The target is bacterial small ribosomal subunit protein uS8.

Target sequence: MAVHDTIGDFLTIIRNASAARKEKTVTQHSKMRLALLAILKDEGYIADYAEGQNDKGFKTLEITFKYVGSTPAITGIERHSTPGRRLYYGVREIPRVLGGLGVAILTTSKGVMRAREARENGIGGELVCKVW

Starting minibinder sequence: SLLEEVENYEGLVKIAKAQIKSLEEEGFPSPGDLEYYEQFKRELKESKKNLKKFVEKYYEKKYGKKLNYKVQ

All structures and binding effects here are predicted rather than measured, and they may be mistaken.

What happens if we mutate the binder's aspartate 33 to tryptophan? Asp33, in helix 2, rests against the target's Ser30 and Lys31 and hydrogen-bonds to the backbone of that lysine. The mutation is predicted to be very harmful, and the starting design remains the incumbent. The mutant cannot be placed reliably on the target, so we can only infer that the large ring is too bulky this close to the target's backbone.

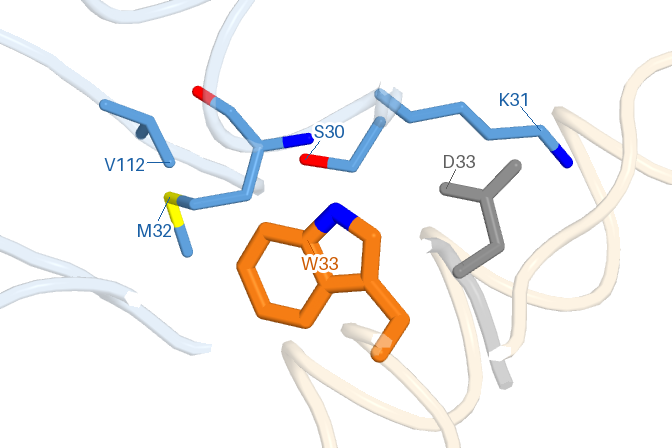
Aspartate 33 to tryptophan, overlaid on the earlier pose, with the old side chain gray, the new one orange, and target Ser30, Lys31, Met32 and Val112 blue. Each close-up shows one of several predicted models, with close polar atoms joined by dashes; the discussion ignores those that don't recur across predictions.

What about changing tyrosine 36 to leucine and serine 47 to glutamate, both in helix 2? Tyr36 touches target Thr6, Ile7 and Met32, while Ser47 hydrogen-bonds to target Arg86. The pair is predicted to be harmless but no improvement, so the incumbent stays. Leu36 keeps Ile7 and Met32 but loses Thr6, and Glu47 forms a salt bridge with Arg86. A gain may be cancelling a loss, though this mutant cannot separate the two.

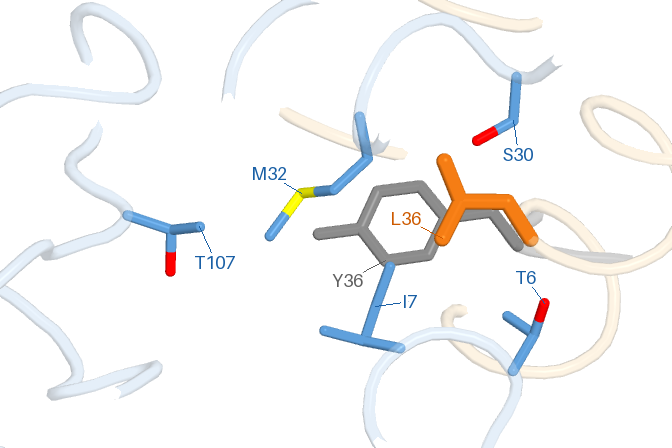
Tyrosine 36 to leucine, with target Thr6, Ile7, Ser30 and Met32.

How does helix 1 take asparagine 8 to phenylalanine together with leucine 12 to methionine? Asn8 hydrogen-bonds to the target's backbone at Arg86 and Tyr88, and Leu12 lies against those residues and Glu126. The calculation strongly disfavors this mutant, which is dropped. It yields no trustworthy pose. Phenylalanine's side chain cannot make asparagine's hydrogen bonds, a plausible cause, but the methionine may share the blame.

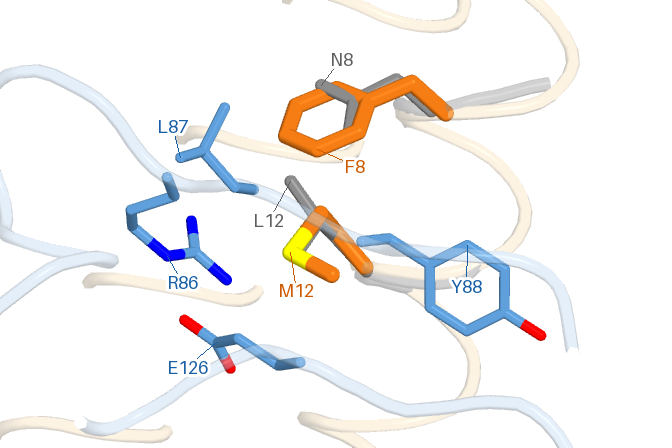
Asparagine 8 to phenylalanine and leucine 12 to methionine, overlaid on the earlier pose beside target Arg86, Leu87, Tyr88 and Glu126.

Suppose we instead take asparagine 8 to aspartate, along with glycine 32 to leucine? Asn8 has the backbone bonds just described, and Gly32, in helix 2, only grazes target Gln28, His29 and Ser30. This pair is predicted to be very harmful and is set aside, with no dependable pose to inspect. Aspartate lacks asparagine's hydrogen-bond donor, and leucine may crowd a spot where glycine fits; either could be responsible.

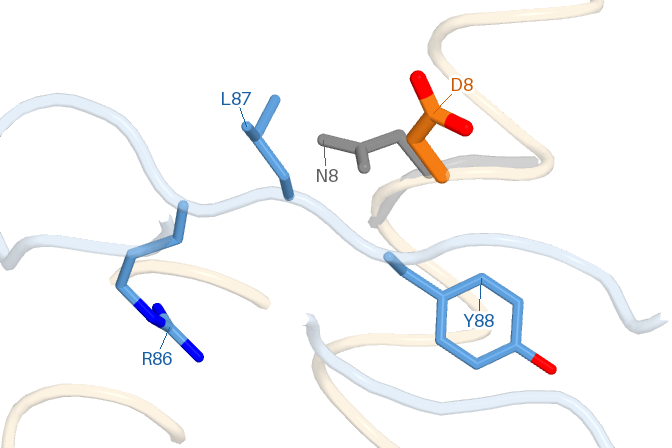
Asparagine 8 to aspartate, overlaid on the earlier pose near target Arg86, Leu87 and Tyr88.

What would you expect from proline 29 to glutamate, in the loop between the binder's helices? Pro29 leans on target Lys31. The mutation is favored by the calculation, and this mutant becomes the incumbent. Glu29 keeps the Lys31 contact and adds a salt bridge to target Lys59. That attraction probably outweighs the repulsion from the target's nearby Glu51.

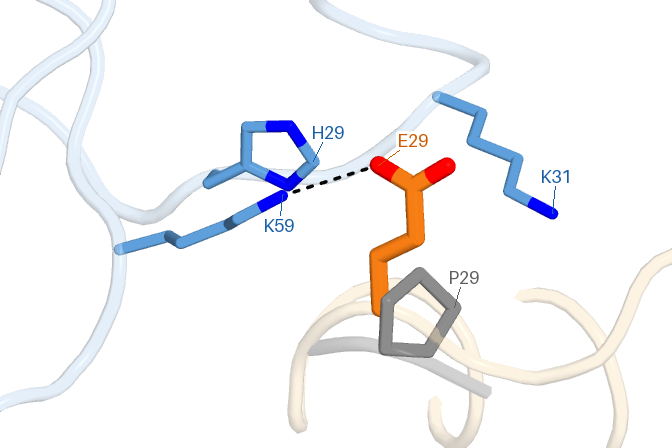
Proline 29 to glutamate, with target His29, Lys31 and Lys59.

And leucine 12 to arginine, where the binder meets target Arg86, Tyr88 and Glu126? It is predicted to be harmful, so leucine stays. Of those partners Arg12 touches only Arg86, setting one positive charge beside another, and binder Asn8, Gln39 and Arg42 each lose a hydrogen bond. Repulsion from Arg86 likely unsettles the surrounding interface.

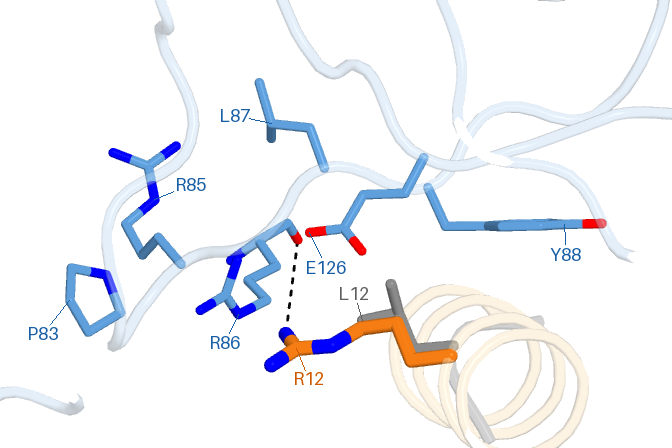
Leucine 12 to arginine, with target Arg85, Arg86, Tyr88 and Glu126.

What does glutamate 43 to isoleucine do? In helix 2, Glu43 makes a salt bridge with target Arg86 but also sits near the target's negative Glu126. The change is predicted to be harmless, without displacing the incumbent. Ile43 still touches Arg86, and binder Ile15 and Gln19 pick up contacts. Removing an attraction and a repulsion together may roughly balance out.

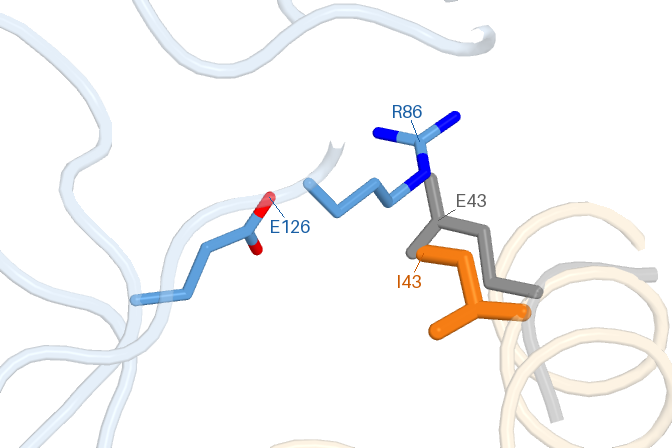
Glutamate 43 to isoleucine, with target Arg86 and Glu126.

Does it matter if we change alanine 18 to threonine, where helix 1 touches target Ser109? The calculation is indifferent, and alanine is kept. Thr18 meets the same serine, while binder Tyr36 loses contact with target Ser30. The added hydroxyl and methyl groups seem to find nothing new to hold.

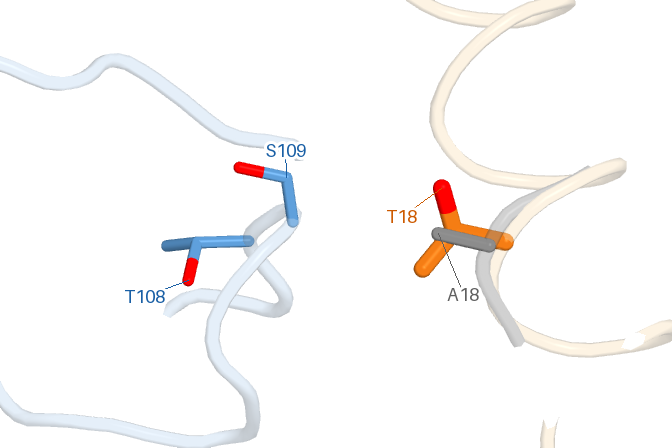
Alanine 18 to threonine, with target Thr108 and Ser109.

How about tyrosine 36 to glutamate? In the incumbent, this ring spreads across target Thr6, Ile7, Ser30, Met32 and Arg33. The mutation is predicted to be helpful and is carried forward. Glu36 touches and hydrogen-bonds to target Ser30, and binder Glu43 gains a backbone hydrogen bond to target Arg86. A well-placed polar bond may be worth more here than the ring's broad coverage.

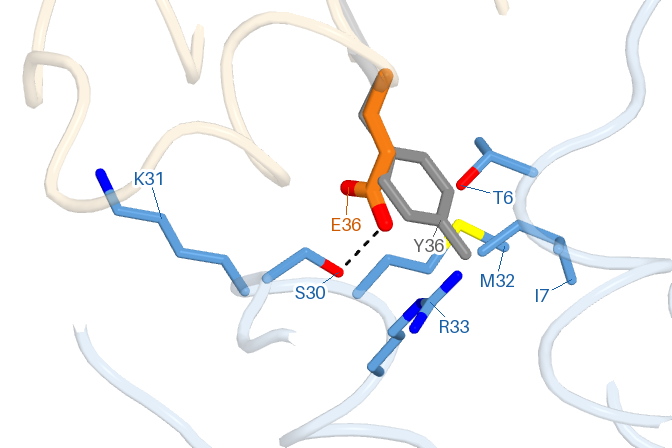
Tyrosine 36 to glutamate, with target Thr6, Ile7, Ser30, Met32 and Arg33.

What follows from pairing glutamate 7 to lysine with leucine 12 to valine in helix 1? Glu7 just brushes target Tyr88, whereas Leu12 contacts target Arg86, Tyr88 and Glu126. The calculation favors the pair, and both enter the incumbent. Lys7 remains peripheral, Val12 touches only Arg86, and binder Gln39 gains a hydrogen bond to target Thr6. Lysine may relieve a repulsion from target Glu93, which lies near Glu7 in the starting design, but neither mutation can be credited alone.

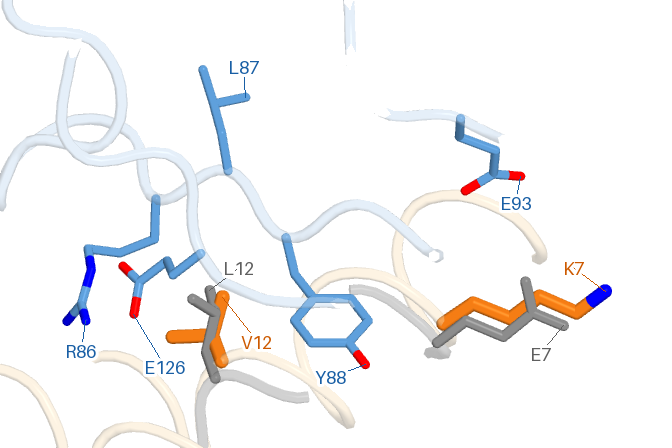
Glutamate 7 to lysine and leucine 12 to valine, with target Arg86, Tyr88, Glu93 and Glu126.

Where does glutamine 39 to lysine lead? From helix 2, Gln39 hydrogen-bonds to target Asp5 and to both the side chain and backbone of target Thr6. This mutant is heavily disfavored by the calculation, and glutamine stays. Lys39 makes none of those bonds and lies near target Arg79 and Arg86. It probably pays both for the lost bonds and for bringing a positive charge among arginines.

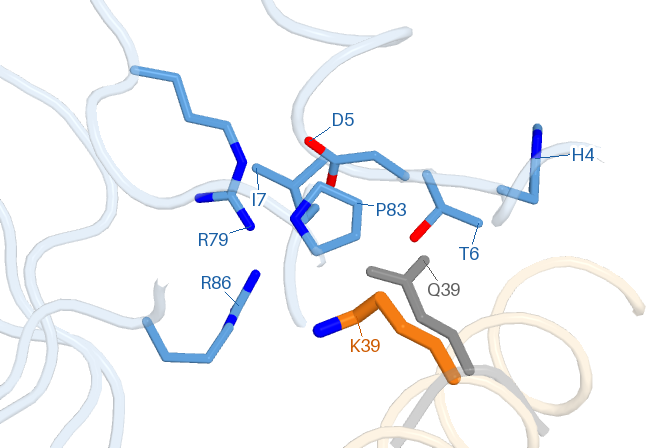
Glutamine 39 to lysine, with target Asp5, Thr6, Arg79 and Arg86.

What of serine 47 to aspartate, farther along that helix? In the incumbent, Ser47 hardly reaches target Arg86. The mutation is predicted to be helpful, giving a new incumbent. Asp47 lies against Arg86 and forms a salt bridge, the likely source of the gain. Glutamate makes this bridge too in the earlier double mutant, where its extra length or the accompanying Leu36 may mask a benefit.

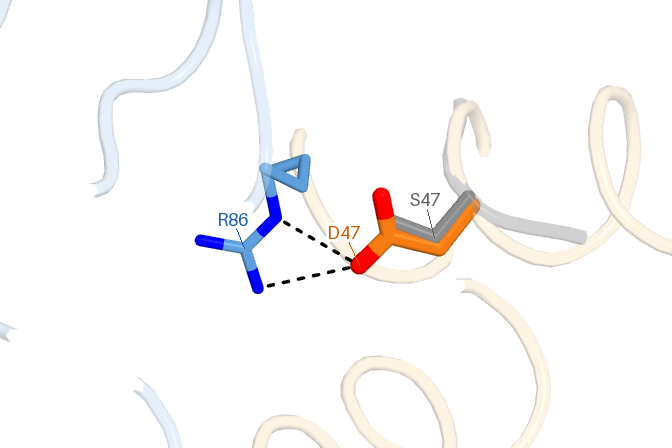
Serine 47 to aspartate, with target Arg86.

What if we now take aspartate 47 to glutamine, replacing that salt-bridge partner of target Arg86 with an amide? The predicted effect is very harmful, and aspartate is retained. Gln47 still touches Arg86, but the bridge is gone, and binder Tyr9, Val12 and Gln19 lose contacts. This suggests that the negative charge matters more than simply reaching the arginine.

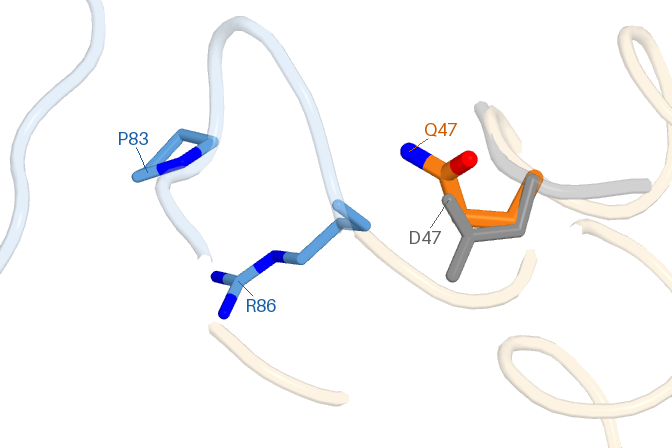
Aspartate 47 to glutamine, with target Pro83 and Arg86.

How does the binder's loop respond to serine 30 to glutamine? This serine nestles against target His29, hydrogen-bonding to its backbone and side chain. The calculation strongly disfavors the mutation, leaving the incumbent in place. Gln30 gives up His29 and rests on target Lys59 instead. The longer side chain presumably cannot reproduce serine's close-range bonds.

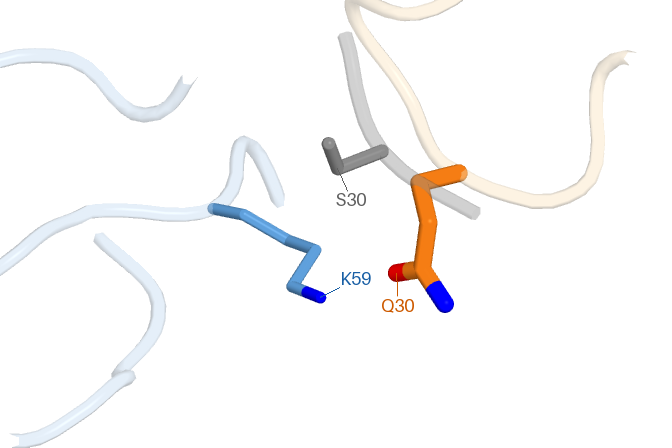
Serine 30 to glutamine, with the old binder overlaid on the new pose near target Lys59.

What do you make of glutamate 5 to glutamine combined with aspartate 33 to tyrosine? Glu5, in helix 1, forms a salt bridge with target Arg85, and Asp33 bonds to the backbone of target Lys31. Together they are predicted to be very harmful, and neither is kept. Gln5 has no lasting contact, while Tyr33 touches target His29, Ser30 and Lys31 without the backbone bond. The tryptophan mutant casts suspicion on the ring, though this pair does not isolate it.

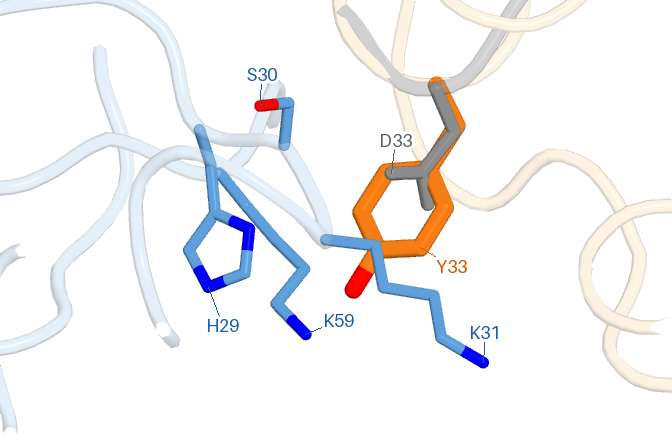
Aspartate 33 to tyrosine, with target His29, Ser30, Lys31 and Lys59.

How does glutamine 19 to threonine fare, at a helix 1 position resting on target Thr107? It is neither favored nor disfavored by the calculation, so the incumbent stands. The shorter Thr19 scarcely reaches Thr107, while binder Ile15 gains contact with target Gly125 and binder Glu36 bonds to the backbone of target Met32. The weakened contact appears minor or easily offset.

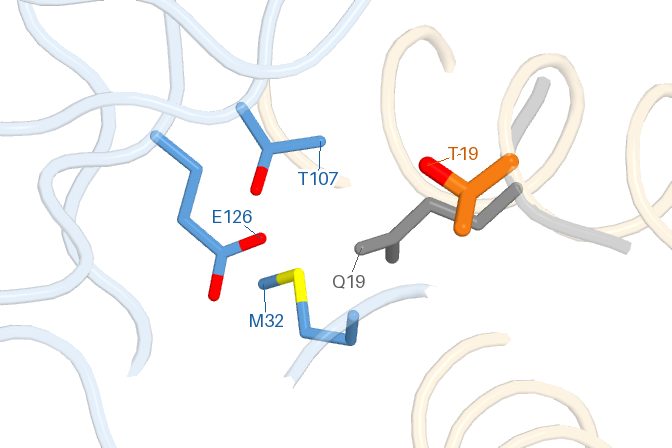
Glutamine 19 to threonine, with target Met32, Thr107 and Glu126.

And glutamate 5 to glycine, which removes the side chain paired with target Arg85? This is predicted to be harmless, though it is not adopted. Gly5 makes no stable contact, and binder Tyr9 loses its hydrogen bond to Arg85 as well. That salt bridge seems dispensable, which points further toward Tyr33 as the trouble in the mutant carrying Gln5.

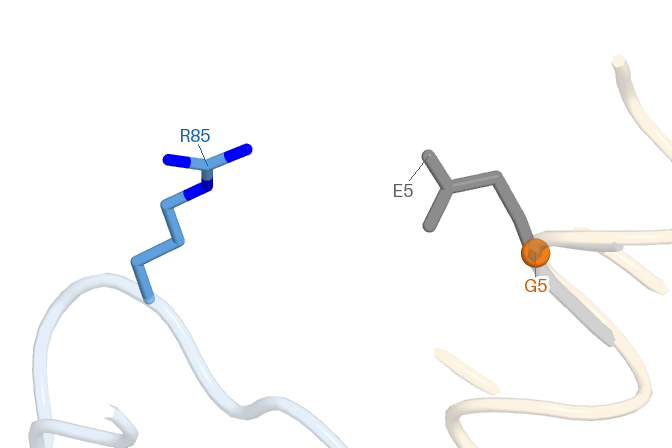
Glutamate 5 to glycine, with target Arg85.

What comes of aspartate 33 to asparagine? Asp33 touches target Lys31 and bonds to its backbone. The calculation finds little difference, and aspartate remains. Asn33 preserves the backbone bond, while nearby contacts shift and binder Glu29 loses its bridge to target Lys59. Set beside the aromatic mutants, this suggests that compact size and hydrogen bonding matter more here than charge.

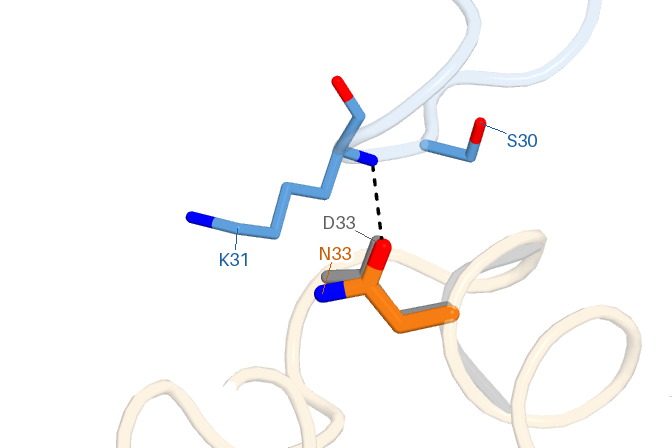
Aspartate 33 to asparagine, with target Ser30 and Lys31.

What is the effect of tyrosine 9 to phenylalanine in helix 1? Tyr9 hydrogen-bonds to target Arg85 and lies against target Arg86. The mutation is predicted to be harmless, and the incumbent is unchanged. Phe9 keeps the Arg86 contact, but the hydrogen bond disappears, as does binder Glu5's salt bridge. Once more, the links to Arg85 appear to contribute little.

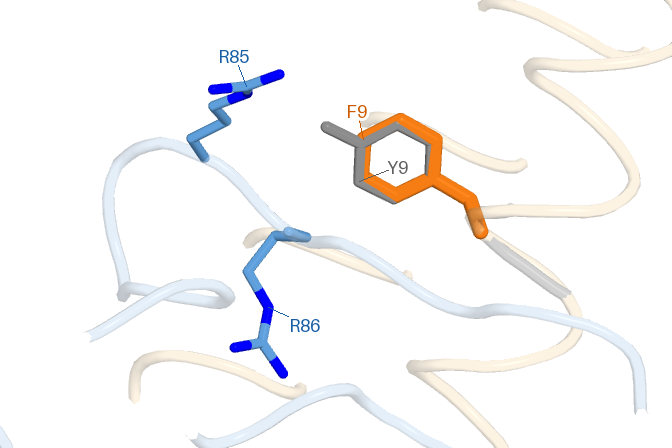
Tyrosine 9 to phenylalanine, with target Arg85 and Arg86.

The best design overall, strongly favored over the start by the calculation and with a confidently predicted interface, carries glutamate 7 to lysine, leucine 12 to valine, proline 29 to glutamate, tyrosine 36 to glutamate and serine 47 to aspartate.

Its sequence: SLLEEVKNYEGVVKIAKAQIKSLEEEGFESPGDLEEYEQFKRELKEDKKNLKKFVEKYYEKKYGKKLNYKVQ

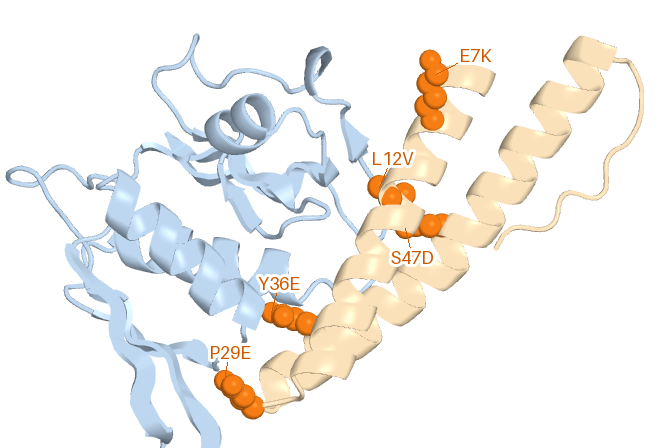
The final complex, with the target pale blue, the binder pale orange and the side chains that differ from the start as orange spheres.

So what does this target want from a binder? The predictions favor acidic side chains facing particular basic ones: binder Asp47 at target Arg86, and binder Glu29 at target Lys59. They also favor closely fitted hydrogen bonds, from binder Ser30 to target His29, from a compact aspartate or asparagine at binder position 33 to the backbone of target Lys31, from binder Glu36 to target Ser30, and from binder Gln39 to target Asp5 and Thr6. Binder Asn8 probably belongs in this group, although it is only mutated in pairs. A modest hydrophobic residue suits binder position 12, with valine favored in the company of Lys7, and the unvaried Ile15 extends that packing along helix 1.

Binder positions 5, 9, 18, 19 and 43 tolerate the single mutations tried. The predictions argue against positive charge at binder positions 12 and 39 near the target's arginines, against large rings at 33, and against glutamine in place of either the short serine at 30 or the acid at 47.